# Designing a minibinder against a Halioxenophilus thioesterase family protein

The starting design is a 66-residue minibinder that sits along an exposed strand of a thioesterase family protein from Halioxenophilus. All structures here are predicted, and every binding outcome is computed from them rather than measured.

Target sequence: MTKLEEFLANTPFTTERKVYWGEMDAMQHVNNTQYFRYFEDLRTDFSEQQTSKVQSPEFNPVVAEINCRFLAAIHYPDLLYLGLSIEHIGNSQVIHRYDIFSTQQSAVVATGVARMVNIDLASGKKQTLPDTHKALFAKFMKPEAREQ

Starting binder sequence: QVVSEDLNIVVTVEKDKDGIQTVTVRPLDDDPTTLNGLPIEVFFEKGVIKEVVVTKGDKVAIVEVN

Co-folded model of the target and the binder:
Amino acid sequence: MTKLEEFLANTPFTTERKVYWGEMDAMQHVNNTQYFRYFEDLRTDFSEQQTSKVQSPEFNPVVAEINCRFLAAIHYPDLLYLGLSIEHIGNSQVIHRYDIFSTQQSAVVATGVARMVNIDLASGKKQTLPDTHKALFAKFMKPEAREQ
Amino acid sequence: QVVSEDLNIVVTVEKDKDGIQTVTVRPLDDDPTTLNGLPIEVFFEKGVIKEVVVTKGDKVAIVEVN
């Protein structure tokens, strides 16, 4: 299997994203990539394509904490595969895992983790995830047997 | 680790034993809604993180890494 095929087989939700020349730093000594913006776009795509199928007024997630690990710089031109998987499903939160695969480099070039907390809009306090959302998210956990 | 009281956040830039760099952003006061709508930009020089910039309206937090 190619490295891309292996990535896609092990990543339950993926989207494609082209790197555009305008995203490069014009001063050429700092690559001003938008890694966190890529994660936001990935979350939005997942919401529009998957979470929107399960509606509840009791599901209002926010990003409570986020990180990014920088394995290699992203350069123009490139076609990226942005991967989202569910790492953990808690009572009132879900842990997202993000992976950015670069076709130019044939490798994952960045990863991230976001702690998503479900919020009661009236109180601003955390709120138990609906069972329907927990069931949906379980479908997007990585296949454990295929991670080898 | 840099604390910004203006933005109510903590920004951490770490480098592990293999040279892999990690940026983490979390709320200073554990309010889970703090990070909503906060753009985070990371600036590199020769593969090394030199600056992390977080912006909210007219407020900014700049973390310089030496």

The binder's third strand pairs with the target, with Q21, V23 and V25 making backbone hydrogen bonds to target F70, C68 and I66. Binder V23, I40, V42, F44 and I49 cover a hydrophobic patch around target F36 and F70, while binder P32 rests on target V117 and I119. All mutations are in the binder, and each design is compared with the working design, the best one so far.

## Outer loops and the pairing strand

With E5K and L38S, the binder is predicted to bind the target more tightly. Neither loop position holds a steady contact before or after. Elsewhere, binder T33 picks up target I119 and binder L35 leaves target E65, so the benefit may be indirect, and it cannot be assigned to either mutation. Both enter the working design.

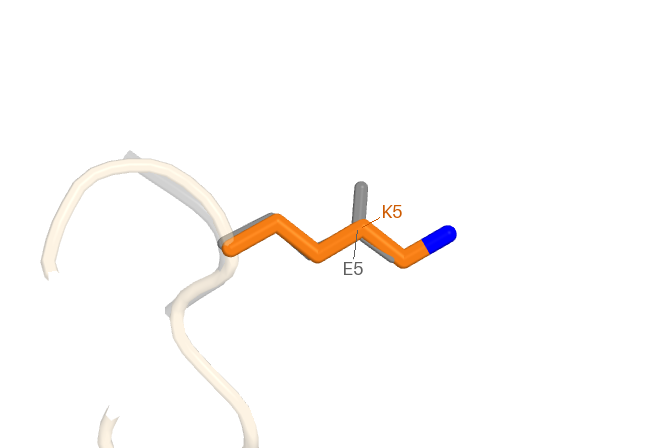
Close-up of E5K with the old side chain in gray and the new one in orange; target residues, blue in these close-ups, are too distant to appear here. The close-ups each come from a single predicted structure, whose polar contacts are dashed; the text goes by what most predictions agree on, which may be fewer bonds.

V25Y seems to diminish predicted affinity sharply. The tyrosine keeps the backbone bond to target I66 and adds packing against it, but binder V42 loses target F36 and F70, and binder F43 loses target V30. The large ring may prop the binder away from the hydrophobic patch. V25 stays.

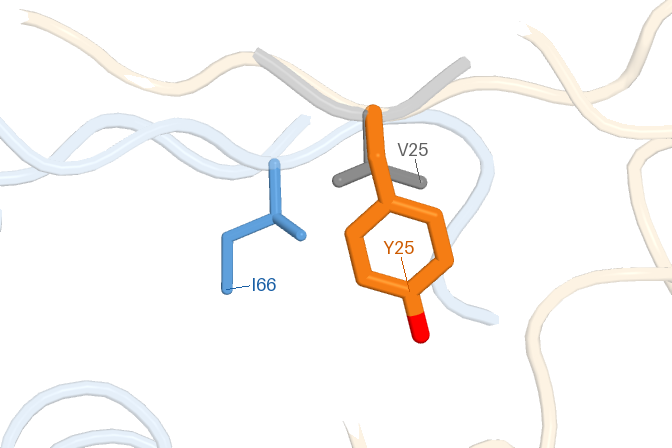
V25Y beside target I66.

A design with T22M, T24Q and I40G is expected to come out far behind the working design. M22 adds target N67 to its contact with target R69, and Q24 keeps target N67. G40, however, hardly reaches target F36, which the isoleucine covered. Losing that nonpolar cover is a plausible cause, though the three effects are not separated, and none of the mutations is kept.

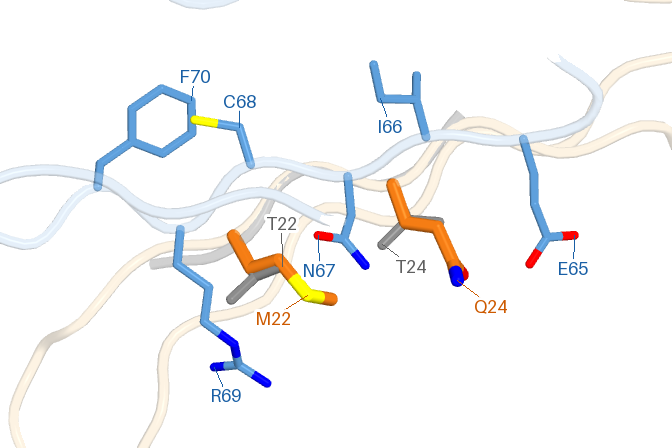
T22M and T24Q along target E65 to F70.

Per the model, K46D probably does not alter affinity. Neither charge makes a lasting target contact from this loop. Binder E41 gains target T33 and binder F43 loses target V30, with no evident net effect. The working design keeps K46.

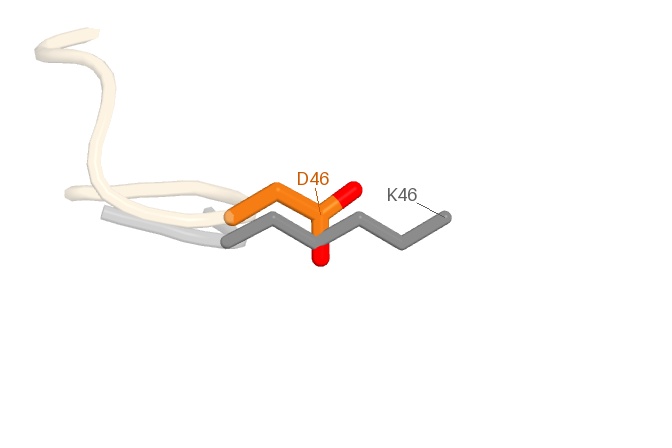
K46D, with no target residue near enough to draw.

With I20P, Q21N and V25P, the binder is predicted to bind far less tightly. I20 had lain against target R69 and L71, and Q21 and V25 had supplied backbone bonds. Now the model cannot place the binder with confidence. Proline lacks an amide hydrogen and fits poorly in strands, so disrupted pairing is a likely explanation. All three are dropped.

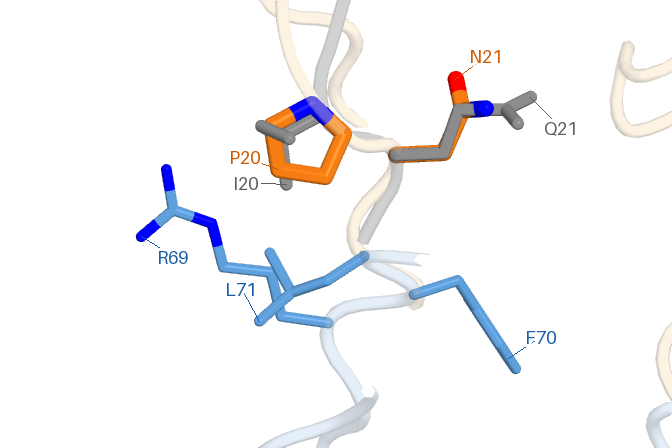
I20P and Q21N near target R69, F70 and L71.

## The sheet facing target F36 and F70

E41S with I49Y seems to diminish computed affinity greatly. Position 41 has no steady contact with either side chain. I49 had rested on target F70, whereas the tyrosine finds no stable partner, which makes it the likelier culprit. The pair is discarded.

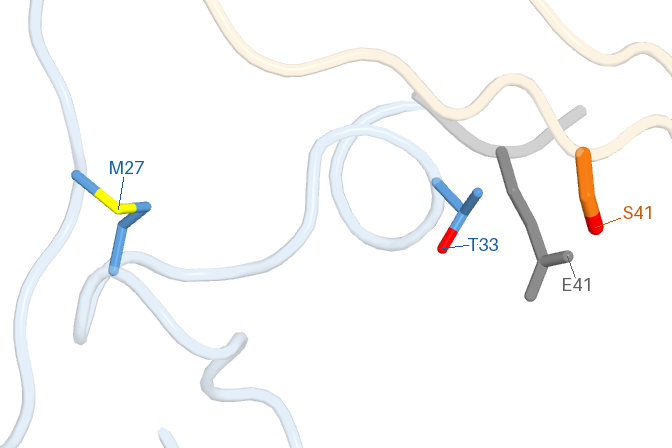
E41S near target M27 and T33.

If V42N is tested, predictions put it far behind the working design. Asparagine still touches target F36 and F70, but it sets a polar amide between aromatic rings, where it probably sheds water without finding hydrogen-bond partners. A new salt bridge from binder D16 to target R69 does not rescue the design, and V42 stays.

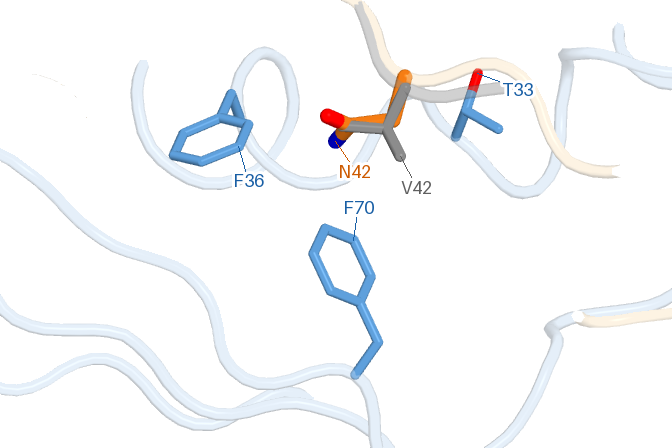
V42N among target T33, F36 and F70.

## The first strand and the interface rim

Per the model, V2D probably boosts affinity. This first-strand position has no steady target contact as valine or aspartate, and the rest of the interface is unchanged, so the contacts do not explain the gain. V2D joins the working design.

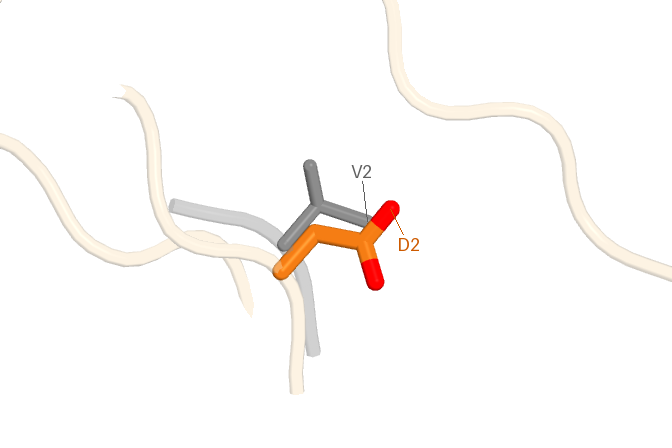
V2D, with no target residue within drawing range.

With R26K and T33F, the modelled binder appears to bind less tightly. Lysine lies against target E65 as arginine did. Binder T33 had fitted against target I119, while phenylalanine gives that up and only brushes target V62. The ring may be too large for this loop site. Neither mutation is kept.

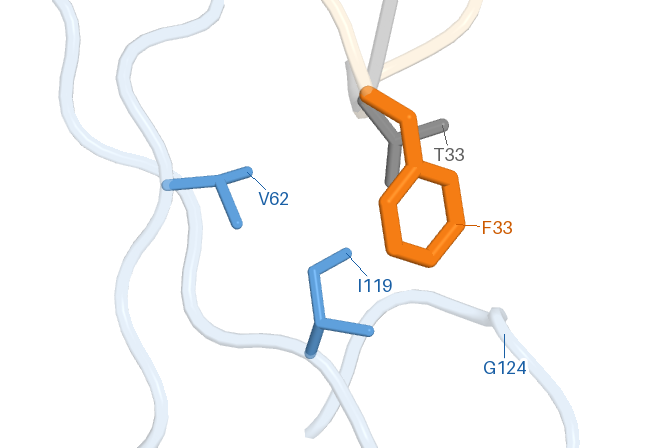
T33F near target V62, I119 and G124.

Q21E with E45M seems to leave predicted affinity intact. Position 21 bonds to target F70 through its backbone, which glutamate can do equally well. Methionine at 45 firms up a faint contact with target V30, without a clear benefit. The working design is unchanged.

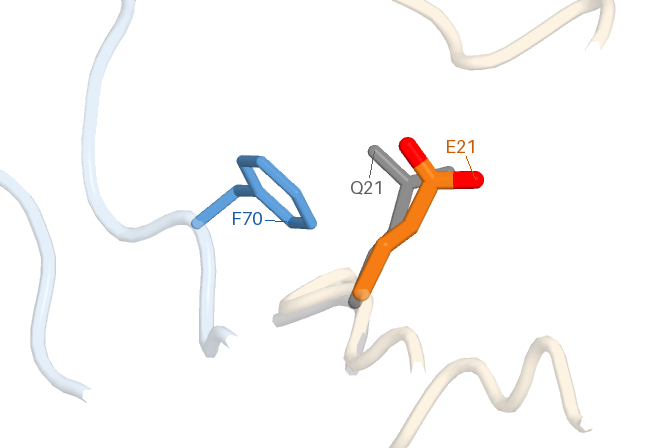
Q21E beside target F70.

A design with Q1N, R26K and E45D is expected to come out level with the working design. Position 1 stays free of steady contacts, K26 keeps target E65, and D45 grazes target V30 as glutamate did. These conservative swaps are not adopted, but the tolerance of R26K here points to T33F as the cause of the earlier decline.

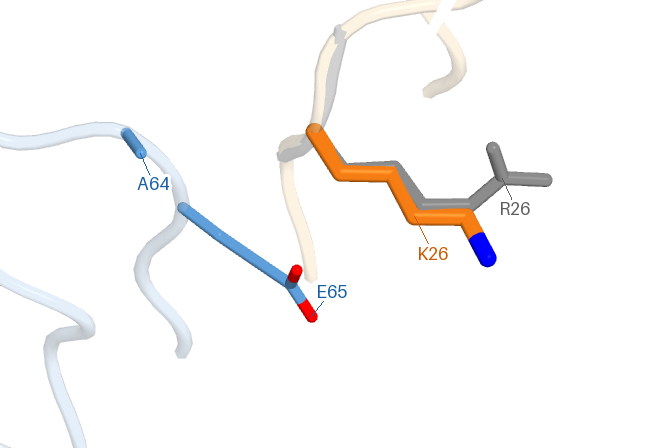
R26K beside target A64 and E65.

## The hydrophobic patch and its surroundings

Per the model, V23T, V42S and F44K together probably lower affinity severely. All three original side chains met target F70, and both valines also met target F36. With hydroxyls and a charge in their place, no reliable bound arrangement emerges. This fits a patch that needs nonpolar partners, although the individual costs are unknown. The set is rejected.

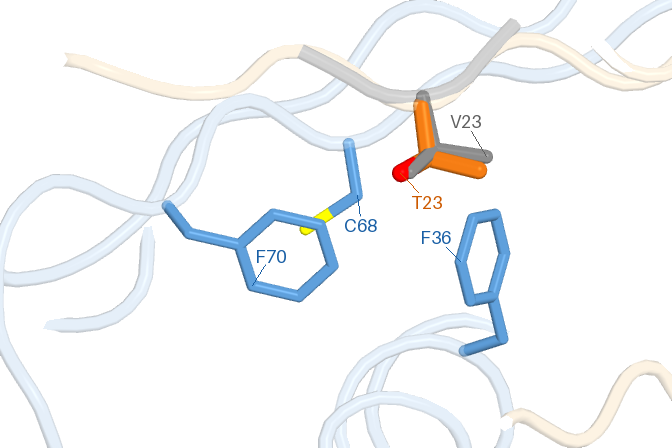
V23T near target F36, C68 and F70.

With D6E, V48D and A61F, the binder is predicted to bind more tightly. These positions, in a loop and the fifth and sixth strands, have no steady target contacts before or after. The contacts therefore offer no explanation, and no single mutation can take the credit. All three enter the working design.

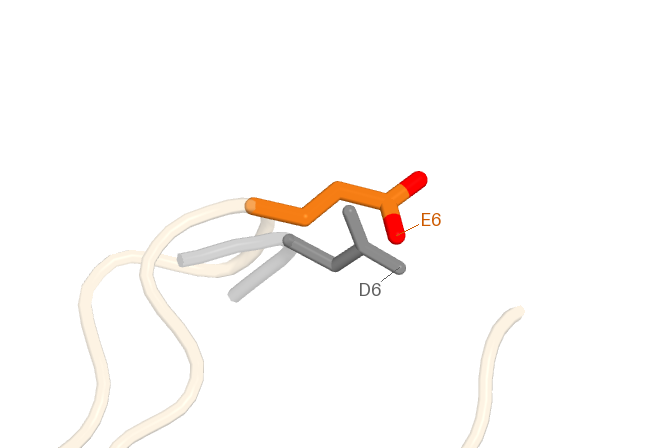
D6E, with no target residue close enough to show.

I40A seems to diminish modelled affinity sharply. Alanine still touches target F36, but a methyl group covers much less of the ring than isoleucine does. Together with the earlier glycine design, this suggests that position 40 needs nonpolar bulk. I40 stays.

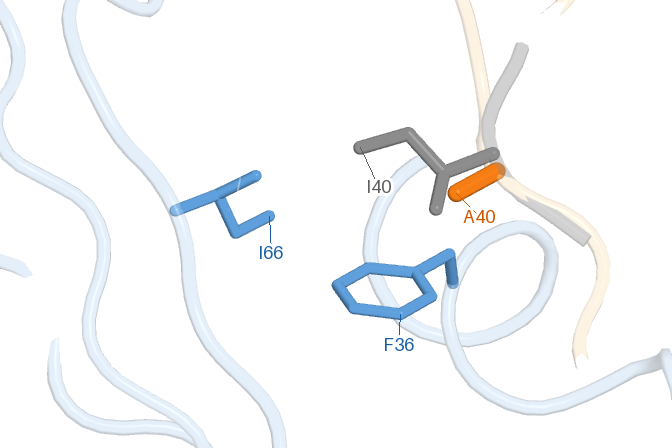
I40A beside target F36 and I66.

If I20V with E45D is tested, it is expected to finish level with the working design. Valine keeps isoleucine's branched, strand-friendly shape and its contacts with target R69 and L71. Aspartate loses the contact that E45 now makes with target V30, at no apparent cost. Neither is carried forward.

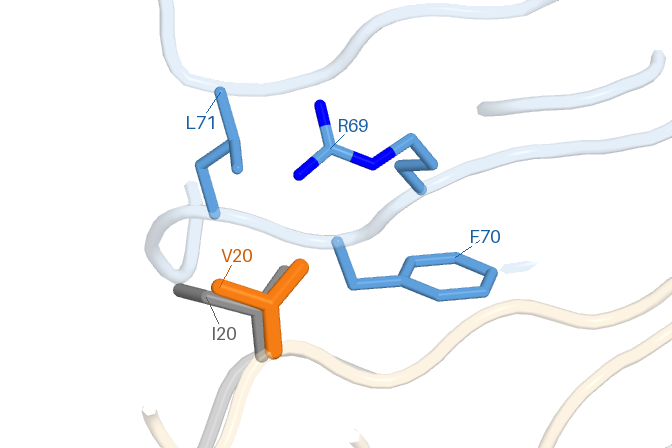
I20V beside target R69, F70 and L71.

Per the model, I49Y alone probably lowers affinity by a wide margin. The contact with target F70 disappears again, and binder F43 also comes away from target V30 and N32. Tyrosine thus appears sufficient to explain the earlier result with E41S, perhaps because its rigid ring cannot fit where isoleucine does. I49 stays.

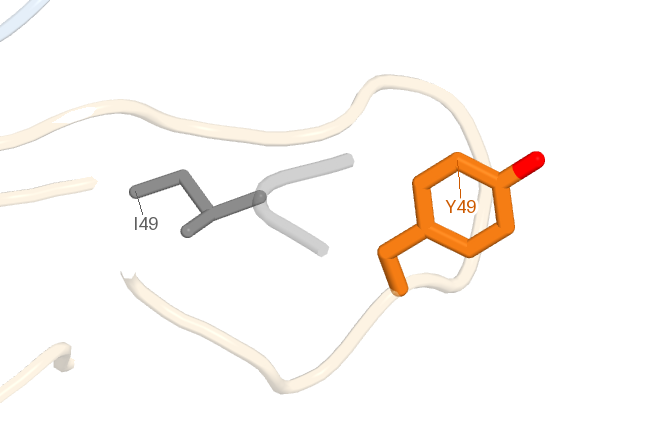
I49Y, with the old binder laid onto the new pose and no target residue near enough to draw.

## Charged residues along the edge

With D30Y, the binder is predicted to bind less tightly. In the working design, this loop aspartate forms a salt bridge with target R115. Tyrosine only skims target R115 and K126, and a neutral ring likely suits these basic neighbors less well. D30 stays.

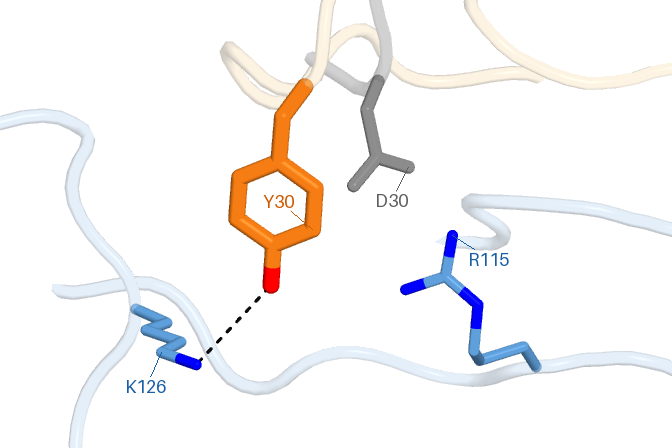
D30Y near target R115 and K126.

R26Y, E45Y and F61Q together seem to diminish predicted affinity. Y26 still meets target E65 but has no positive charge to complement it. Y45 shifts from target V30 to target H29, and position 61 remains without a steady contact. Any of the three could contribute, and none is kept.

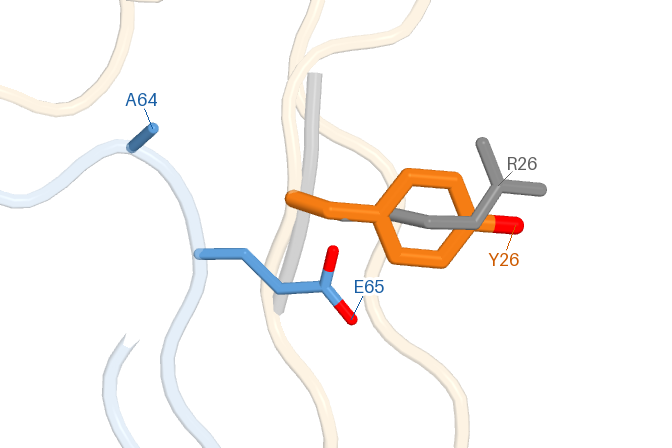
R26Y beside target A64 and E65.

## What this target wants from a binder

The best design overall carries V2D, E5K, D6E, L38S, V48D and A61F. Its interface is modelled confidently, and it is predicted to bind far better than the start.

Final binder sequence: QDVSKELNIVVTVEKDKDGIQTVTVRPLDDDPTTLNGSPIEVFFEKGDIKEVVVTKGDKVFIVEVN

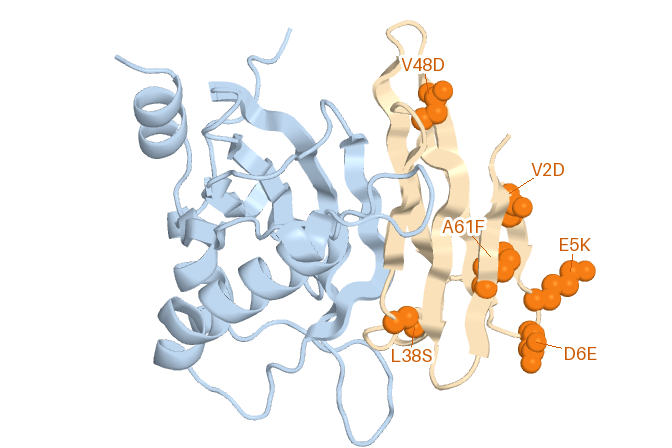
The final complex, with the target in pale blue, the binder in pale orange and side chains that differ from the start as orange spheres.

None of the retained mutations makes a steady target contact, so their predicted benefit remains unexplained. The interface itself is carried by original residues.

The predictions favor an unbroken strand that pairs binder positions 21, 23 and 25 with target F70, C68 and I66, with a compact side chain at 25 and a branched nonpolar one at 20. Over target F36 and F70, they favor well-fitted hydrophobic residues: valines at binder 23 and 42, isoleucines at 40 and 49, and phenylalanine at 44. At the rim, they favor an aspartate at binder 30 facing target R115, and probably a small residue at 33 and a basic one at 26. Binder positions 21, 45 and 46 appear more forgiving.

The predictions argue against prolines in the pairing strand, polar groups on the hydrophobic patch, a smaller side chain at binder 40, and tyrosine at binder 25, 30 or 49.